The target is a reverse transcriptase from the 50 kb inversion clade, or possibly one domain of it.

Target sequence: MTDLGNLSYFLGMEFTHTSAGLLMHQSKYAKELLKRFNMSSCNPVSNQVETNLKLTCDEDGESVDATKFKQIVGSLRFLCNTRPDLIFGLGLVSRFMCNPKKSHMLAAKRLLRYVQGTTDYGVLFPTKSQKS

Starting antibody Fv, with VH and VL each numbered sequentially: VH: QVQLQQSDAELVKPGASVKISCKASGYTFTHHNMHWAKQKPEQGLEWIGYIILIYGPAKYNEKFKGKATLTADKSSSTAYMQLNSLTSEDSAVYFCKRDDKPHWGQGTTLTVSS VL: DIQMTQSPASLSVSVGETVTITCRASENVDGELAWYQQKQGKSPQLLVYAGSILQDGVPSRFSGSGSGTQYSLKINSLQSEDFGSYYCQHSYGIPETFGGGTRLEIK

Folding the sequences together gives this model.
Amino acid sequence: MTDLGNLSYFLGMEFTHTSAGLLMHQSKYAKELLKRFNMSSCNPVSNQVETNLKLTCDEDGESVDATKFKQIVGSLRFLCNTRPDLIFGLGLVSRFMCNPKKSHMLAAKRLLRYVQGTTDYGVLFPTKSQKS
Amino acid sequence: QVQLQQSDAELVKPGASVKISCKASGYTFTHHNMHWAKQKPEQGLEWIGYIILIYGPAKYNEKFKGKATLTADKSSSTAYMQLNSLTSEDSAVYFCKRDDKPHWGQGTTLTVSS
Amino acid sequence: DIQMTQSPASLSVSVGETVTITCRASENVDGELAWYQQKQGKSPQLLVYAGSILQDGVPSRFSGSGSGTQYSLKINSLQSEDFGSYYCQHSYGIPETFGGGTRLEIK
């Protein structure tokens, strides 16, 4: 196509020209995902996983809505198309799809909080080097 | 052990500015947001704002826009809050707080005296 | 802004009693709620996060419960070291407002 600058949305992907190059992202999808799970007003976090966090089966933990948990994980998986930074954190929580506990839901919601702070992130195709 | 060490108490004159520091240890500094709160003597807590350390911007309670400026130095794991145009209403204890799971600094007492 | 209405504002009770402090949010905060204890002259200390998860090292006589807009902190069999001030805070959105606090005093 001759001008991607005016084609802002294509097959679930968005394209934005920046001074550093062409950014392929899913900002609209990310915002809609946050709204779907009532996280549009949440406070963001700087990172997906707290340092030294170890998720266990948490057999004694409070059970949560497994359908909601699966929907969060599935929705985040689609976002990984432009957000390879999510792959590790999503992998950690995906292990608990059958019987999620509150600790697992908290970890999944932390991923959503990370997305809230980074809704305009994507894959950058650079046109020039950045300079300080 | 997460630890947030704040700078010493300050005594300043009206109209001055002050910069309060909060040095973090025991966790990866950029993996958490740093929040700030104000507590006047015998009163409750007010949330000032926070800074997203990995991605940059600070966000503020509207009440404190123009009063407070939040910054950080990643190389020293230190967050800062600058308070401008000080008045007696700014006299309080100021806390830094890490998010998720919250940990609090010890507080910095600011006294603005004419 | 989400308003946090904490009650009671003060409470005078004896050692061994059970107390409940409540915090009502003006909007759904989806479990993003913490409870803090603050001794006079000290910084707040985390008791409960995520509405119901007890922080490591906090005695099991403390418990948090609730969802949506209604949250409670319960202290069973009150001890002398439990007197002080208590605050809730949501972390759902900006600003992260605090409850007005509850002063817990010896009767």

All structures and outcomes here are computed, so each verdict comes from a prediction and none from an assay.

## Mutant 1: VH position 55

The replacement is Y to F at position 55 of VH, in CDR-H2. Predicted affinity falls, and the starting design remains the incumbent.

VH Y55 rests against the target's T118 and Y121. Phenylalanine keeps the ring and drops only the hydroxyl, yet the mutant cannot be placed on the target with confidence. The hydroxyl may suit a partly polar setting, but it makes no identified hydrogen bond, so the contacts leave the loss unexplained.

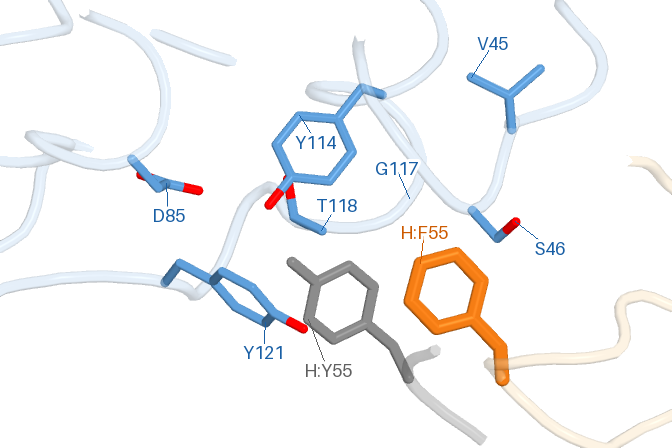
Y to F at VH position 55 near target S46, T118 and Y121, with the old side chain in gray, the new one in orange and target residues in blue. Each close-up shows one of several predicted models, with close polar atoms joined by dashes; some don't hold up in repeat predictions, and the text doesn't count them.

## Mutant 2: VH position 28

Changing T to R at position 28 of VH, in CDR-H1, leaves computed binding about the same. The replacement is not kept.

VH T28 forms a hydrogen bond with T51 in a target loop, whereas the much longer arginine only grazes that residue. Since the bond disappears at no clear cost, it probably contributes little. Water can often stand in for a polar partner of this kind.

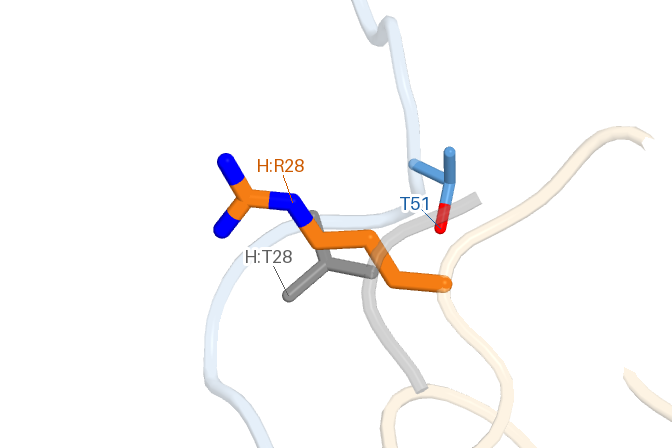
T to R at VH position 28, beside target T51.

## Mutant 3: VH position 100

With D to S at position 100 of VH, in CDR-H3, the modelled interaction gets weaker. The incumbent keeps its aspartate.

VH D100 forms salt bridges with R110 and R113 on a target helix, but it also lies close to the target's negatively charged E50. A neutral serine removes the repulsion along with the attraction, and the mutant has no reliable binding position. The likely reading is that pairing with the arginines is worth more than the nearby like charge costs.

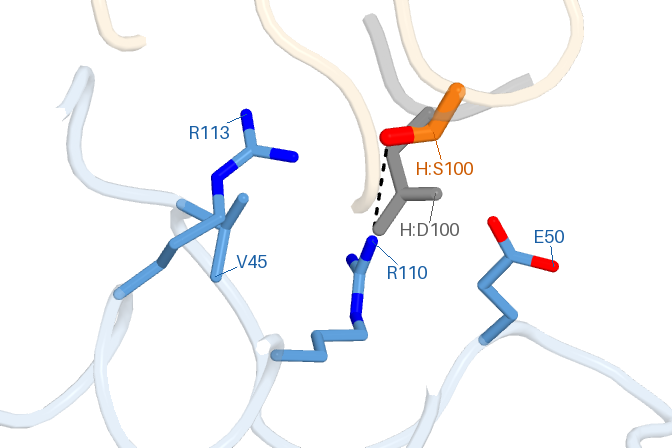
D to S at VH position 100, with target V45, E50, R110 and R113.

## Mutant 4: VL position 96

Next is E to A at position 96 of VL, in CDR-L3. Computed binding goes down, so the starting design stays.

VL E96 lies against the target's loop residue N43 and hydrogen bonds to it. A carboxylate is a good acceptor for an asparagine, while alanine is short and has no polar group on its side chain. The mutant's placement is uncertain, which suggests that the reach of glutamate, its polarity or both help hold this loop.

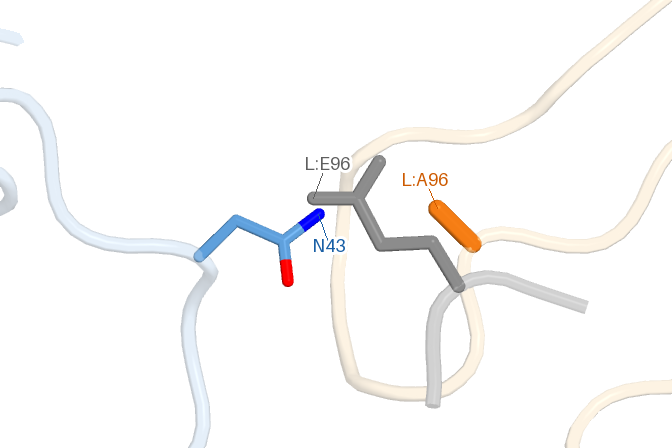
E to A at VL position 96, beside target N43.

## Mutant 5: VH position 33

Predicted affinity falls with N to I at position 33 of VH, in CDR-H1. The incumbent is unchanged.

VH N33 hydrogen bonds to the target's S46 and to the backbone of P44, on the same loop that carries N43. Isoleucine is similar in size, but it is branched and nonpolar and cannot make those bonds. No dependable bound structure emerges, plausibly because this stretch of loop needs a polar partner.

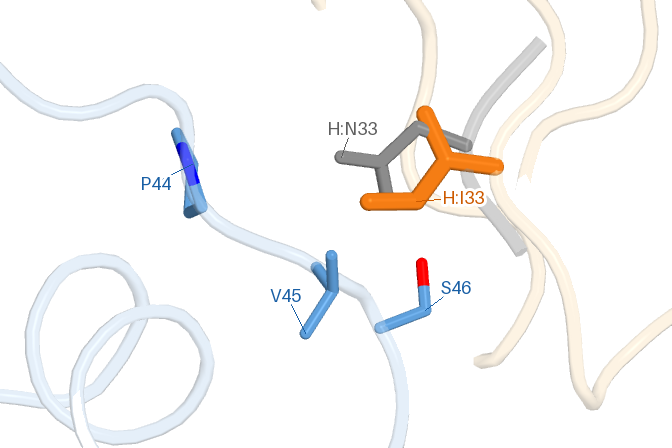
N to I at VH position 33, with the mutant laid onto the earlier design's pose near target P44, V45 and S46.

## Mutant 6: VH position 54

Here the replacement is I to V at position 54 of VH, in CDR-H2. The modelled interaction holds about steady, and the starting design continues as the incumbent.

Both side chains sit against the target's S46, so the extra carbon of isoleucine appears dispensable. Elsewhere, VL S52 loses its hydrogen bond to the target's K102 without an evident penalty.

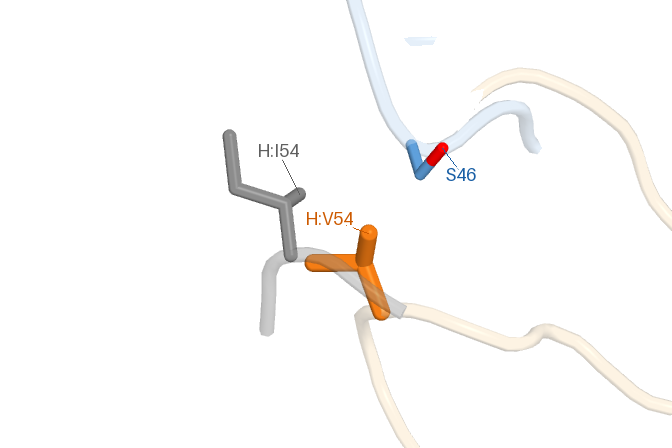
I to V at VH position 54, beside target S46.

## Mutant 7: VH position 54 and VL position 53

This mutant combines I to Y at position 54 of VH with I to M at position 53 of VL, in CDR-L2. Predicted affinity rises, and both replacements go into the new incumbent.

VH Y54 leans on the target's S46, as isoleucine does. In VL, I53 only brushes the target's L106, whereas M53 settles against K102. An unbranched, flexible methionine is well suited to lying along the hydrocarbon part of a lysine. That offers a possible explanation, but the two replacements arrive together and neither can take the credit alone.

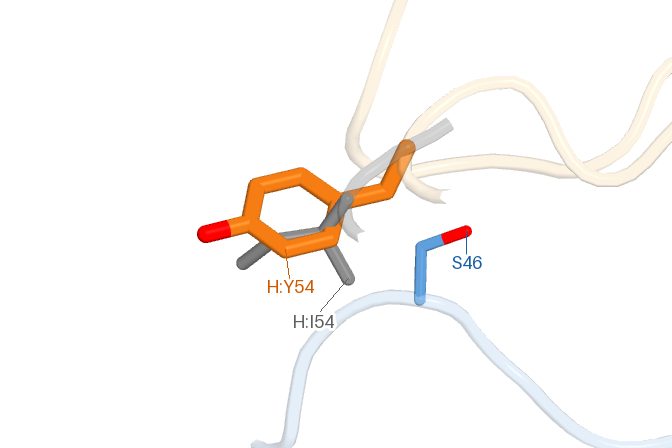
I to Y at VH position 54, beside target S46.

## Mutant 8: VH position 28

Replacing T to P at position 28 of VH brings no clear change in predicted affinity. Mutant 7 remains the incumbent.

In this background VH T28 already makes only a glancing contact with the target's T51, and proline does the same. VH H31 gains a hydrogen bond involving backbone with the target's S46, to no apparent benefit. With threonine, arginine and proline all tolerated, position 28 seems to matter little.

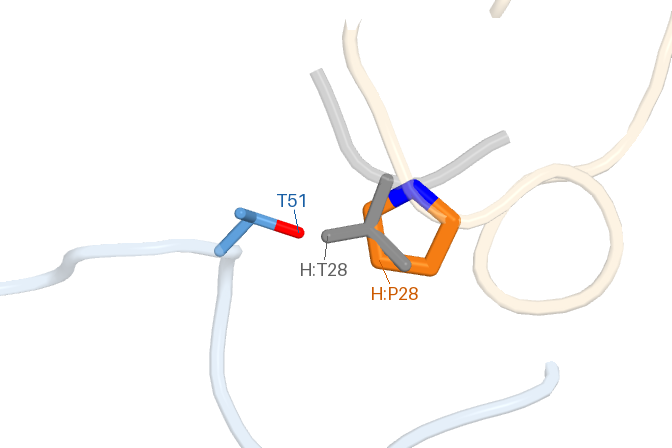
T to P at VH position 28, beside target T51.

## Mutant 9: VL position 52

The replacement S to D at position 52 of VL, in CDR-L2, makes the modelled interaction weaker. It is discarded.

In the incumbent, VL S52 hydrogen bonds to both E62 and K102 of the target. A hydroxyl can serve the two because it both donates and accepts. Aspartate might attract the lysine, but it normally cannot donate to the glutamate and would repel it. This is a plausible cause, though the mutant's position on the target is too uncertain to confirm it.

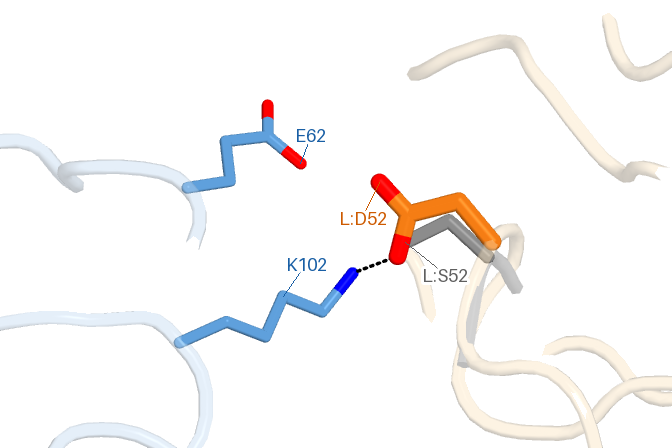
S to D at VL position 52, with target E62 and K102.

## Mutant 10: VH position 53

Computed binding stays roughly level after L to E at position 53 of VH, in CDR-H2. The incumbent retains leucine.

VH L53 is only just in touch with the target's S46, and glutamate finds no consistent partner. Swapping a nonpolar side chain for a charged one probably matters little here because neither really engages the target.

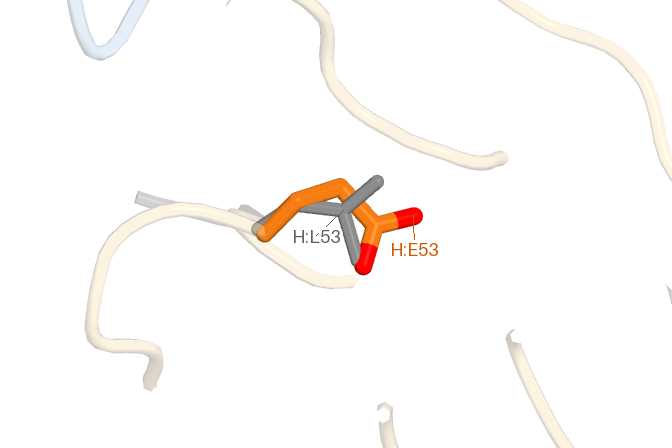
L to E at VH position 53, with no target residue close enough to be drawn.

## Mutant 11: VL position 52

With S to T at position 52 of VL, predicted affinity is essentially unchanged. Serine stays in the incumbent.

Threonine preserves the hydroxyl and the hydrogen bond to the target's E62, but loses the one to K102. Set beside the aspartate result, this suggests that a side chain compatible with E62 matters more than a direct bond to the lysine.

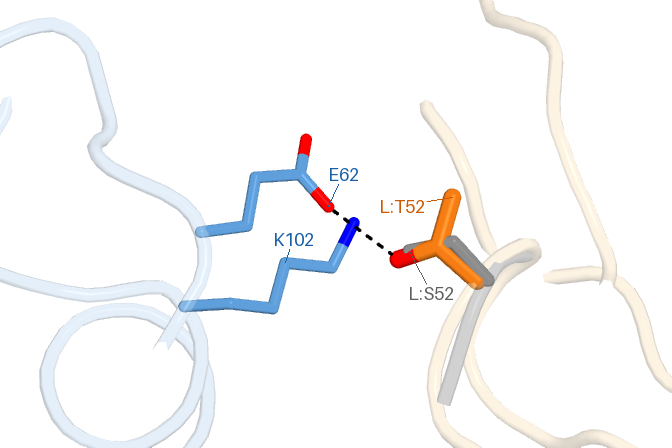
S to T at VL position 52, with target E62 and K102.

## Mutant 12: VH position 54

The replacement is Y to A at position 54 of VH. Computed binding goes up, and this mutant becomes the incumbent, with VL M53 still in place.

Even alanine reaches the target's S46, while elsewhere VL Y92 stops resting against the target's N38. No new contact accounts for the gain. Isoleucine, valine, tyrosine and alanine all touch the same serine, so bulk appears unnecessary here, and the tyrosine ring may be more than the site comfortably holds.

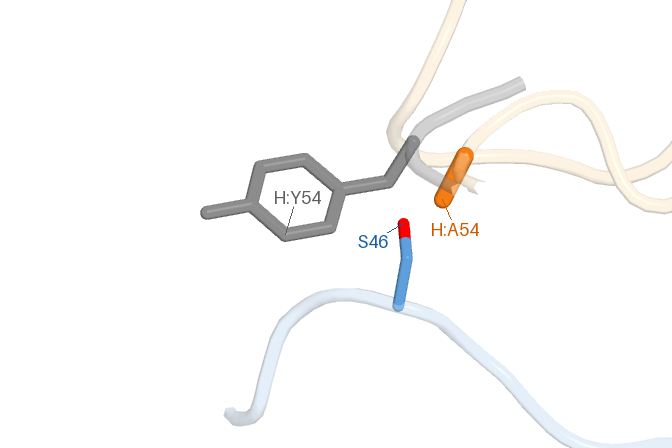
Y to A at VH position 54, beside target S46.

## Mutant 13: VL position 52

Changing S to G at position 52 of VL makes computed binding go down. Mutant 12 stays as the incumbent.

Glycine has no hydroxyl, so the hydrogen bonds to the target's E62 and K102 both vanish, leaving a faint contact with the lysine. Serine and threonine perform alike, while aspartate and glycine do worse. The pattern points to a small side chain that can donate a hydrogen bond to E62.

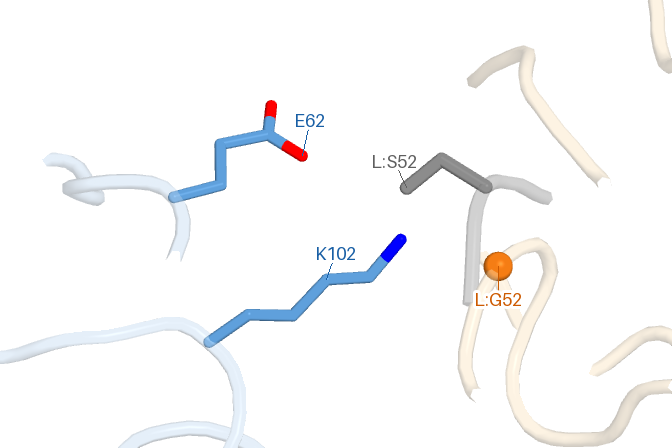
S to G at VL position 52, with target E62 and K102.

## Mutant 14: VL position 94

This mutant carries I to G at position 94 of VL, in CDR-L3. Predicted affinity rises sharply, and it takes over as the incumbent.

VL I94 hardly meets the target's N43. Glycine uses its backbone to hydrogen bond with N43, and also forms a backbone-to-backbone bond with the target's S41. Removing the branched side chain probably gives CDR-L3 the room and flexibility to lie close against this loop.

Other contacts shift as well. VL E32 gains a salt bridge with the target's K109, and VH Y55 now rests on S46 as VH A54 loses that contact. The large gain may therefore reflect a wider resettling of the interface.

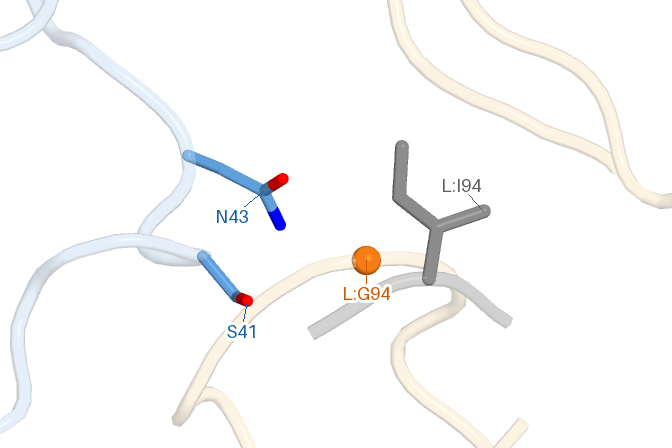
I to G at VL position 94, with target S41 and N43.

## What the target wants

Mutant 14 is the best design overall. It differs from the start by I to A at position 54 of VH, I to M at position 53 of VL and I to G at position 94 of VL. Its predicted affinity is far higher than the starting design's, and its modelled interface is moderately confident.

Final sequence: VH: QVQLQQSDAELVKPGASVKISCKASGYTFTHHNMHWAKQKPEQGLEWIGYIILAYGPAKYNEKFKGKATLTADKSSSTAYMQLNSLTSEDSAVYFCKRDDKPHWGQGTTLTVSS VL: DIQMTQSPASLSVSVGETVTITCRASENVDGELAWYQQKQGKSPQLLVYAGSMLQDGVPSRFSGSGSGTQYSLKINSLQSEDFGSYYCQHSYGGPETFGGGTRLEIK

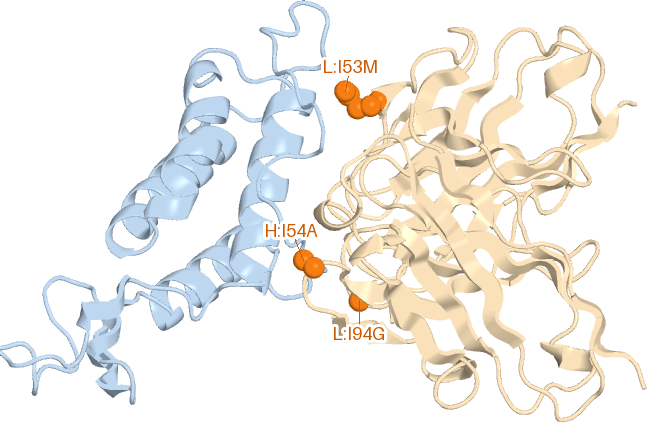
The whole final complex, with the target in pale blue, the binder in pale orange and side chains that differ from the start as orange spheres.

The predictions favor acidic side chains facing the target's basic helical residues. VH D99 and D100 both pair with R113, and D100 also pairs with R110. VL D30 pairs with K68 and K109, and VL E32 with K109. Of these positions, only VH 100 is tested by replacement.

Along the target loop from S41 to S46, they favor a close, polar fit: glycine at VL 94, glutamate at VL 96 and asparagine at VH 33. Nearby, alanine does better than tyrosine at VH 54, and tyrosine does better than phenylalanine at VH 55, at least in the starting design.

Around the target's E62 and K102, they favor serine or threonine at VL 52. Methionine at VL 53 fits against K102, though its separate contribution is unknown. VH 28 and VH 53 appear tolerant and offer no gain from the replacements tried.

The predictions argue against removing the charge at VH 100, putting nonpolar side chains at VH 33 or VL 96, using aspartate or glycine at VL 52, and crowding the target loop with a bulky residue at VL 94.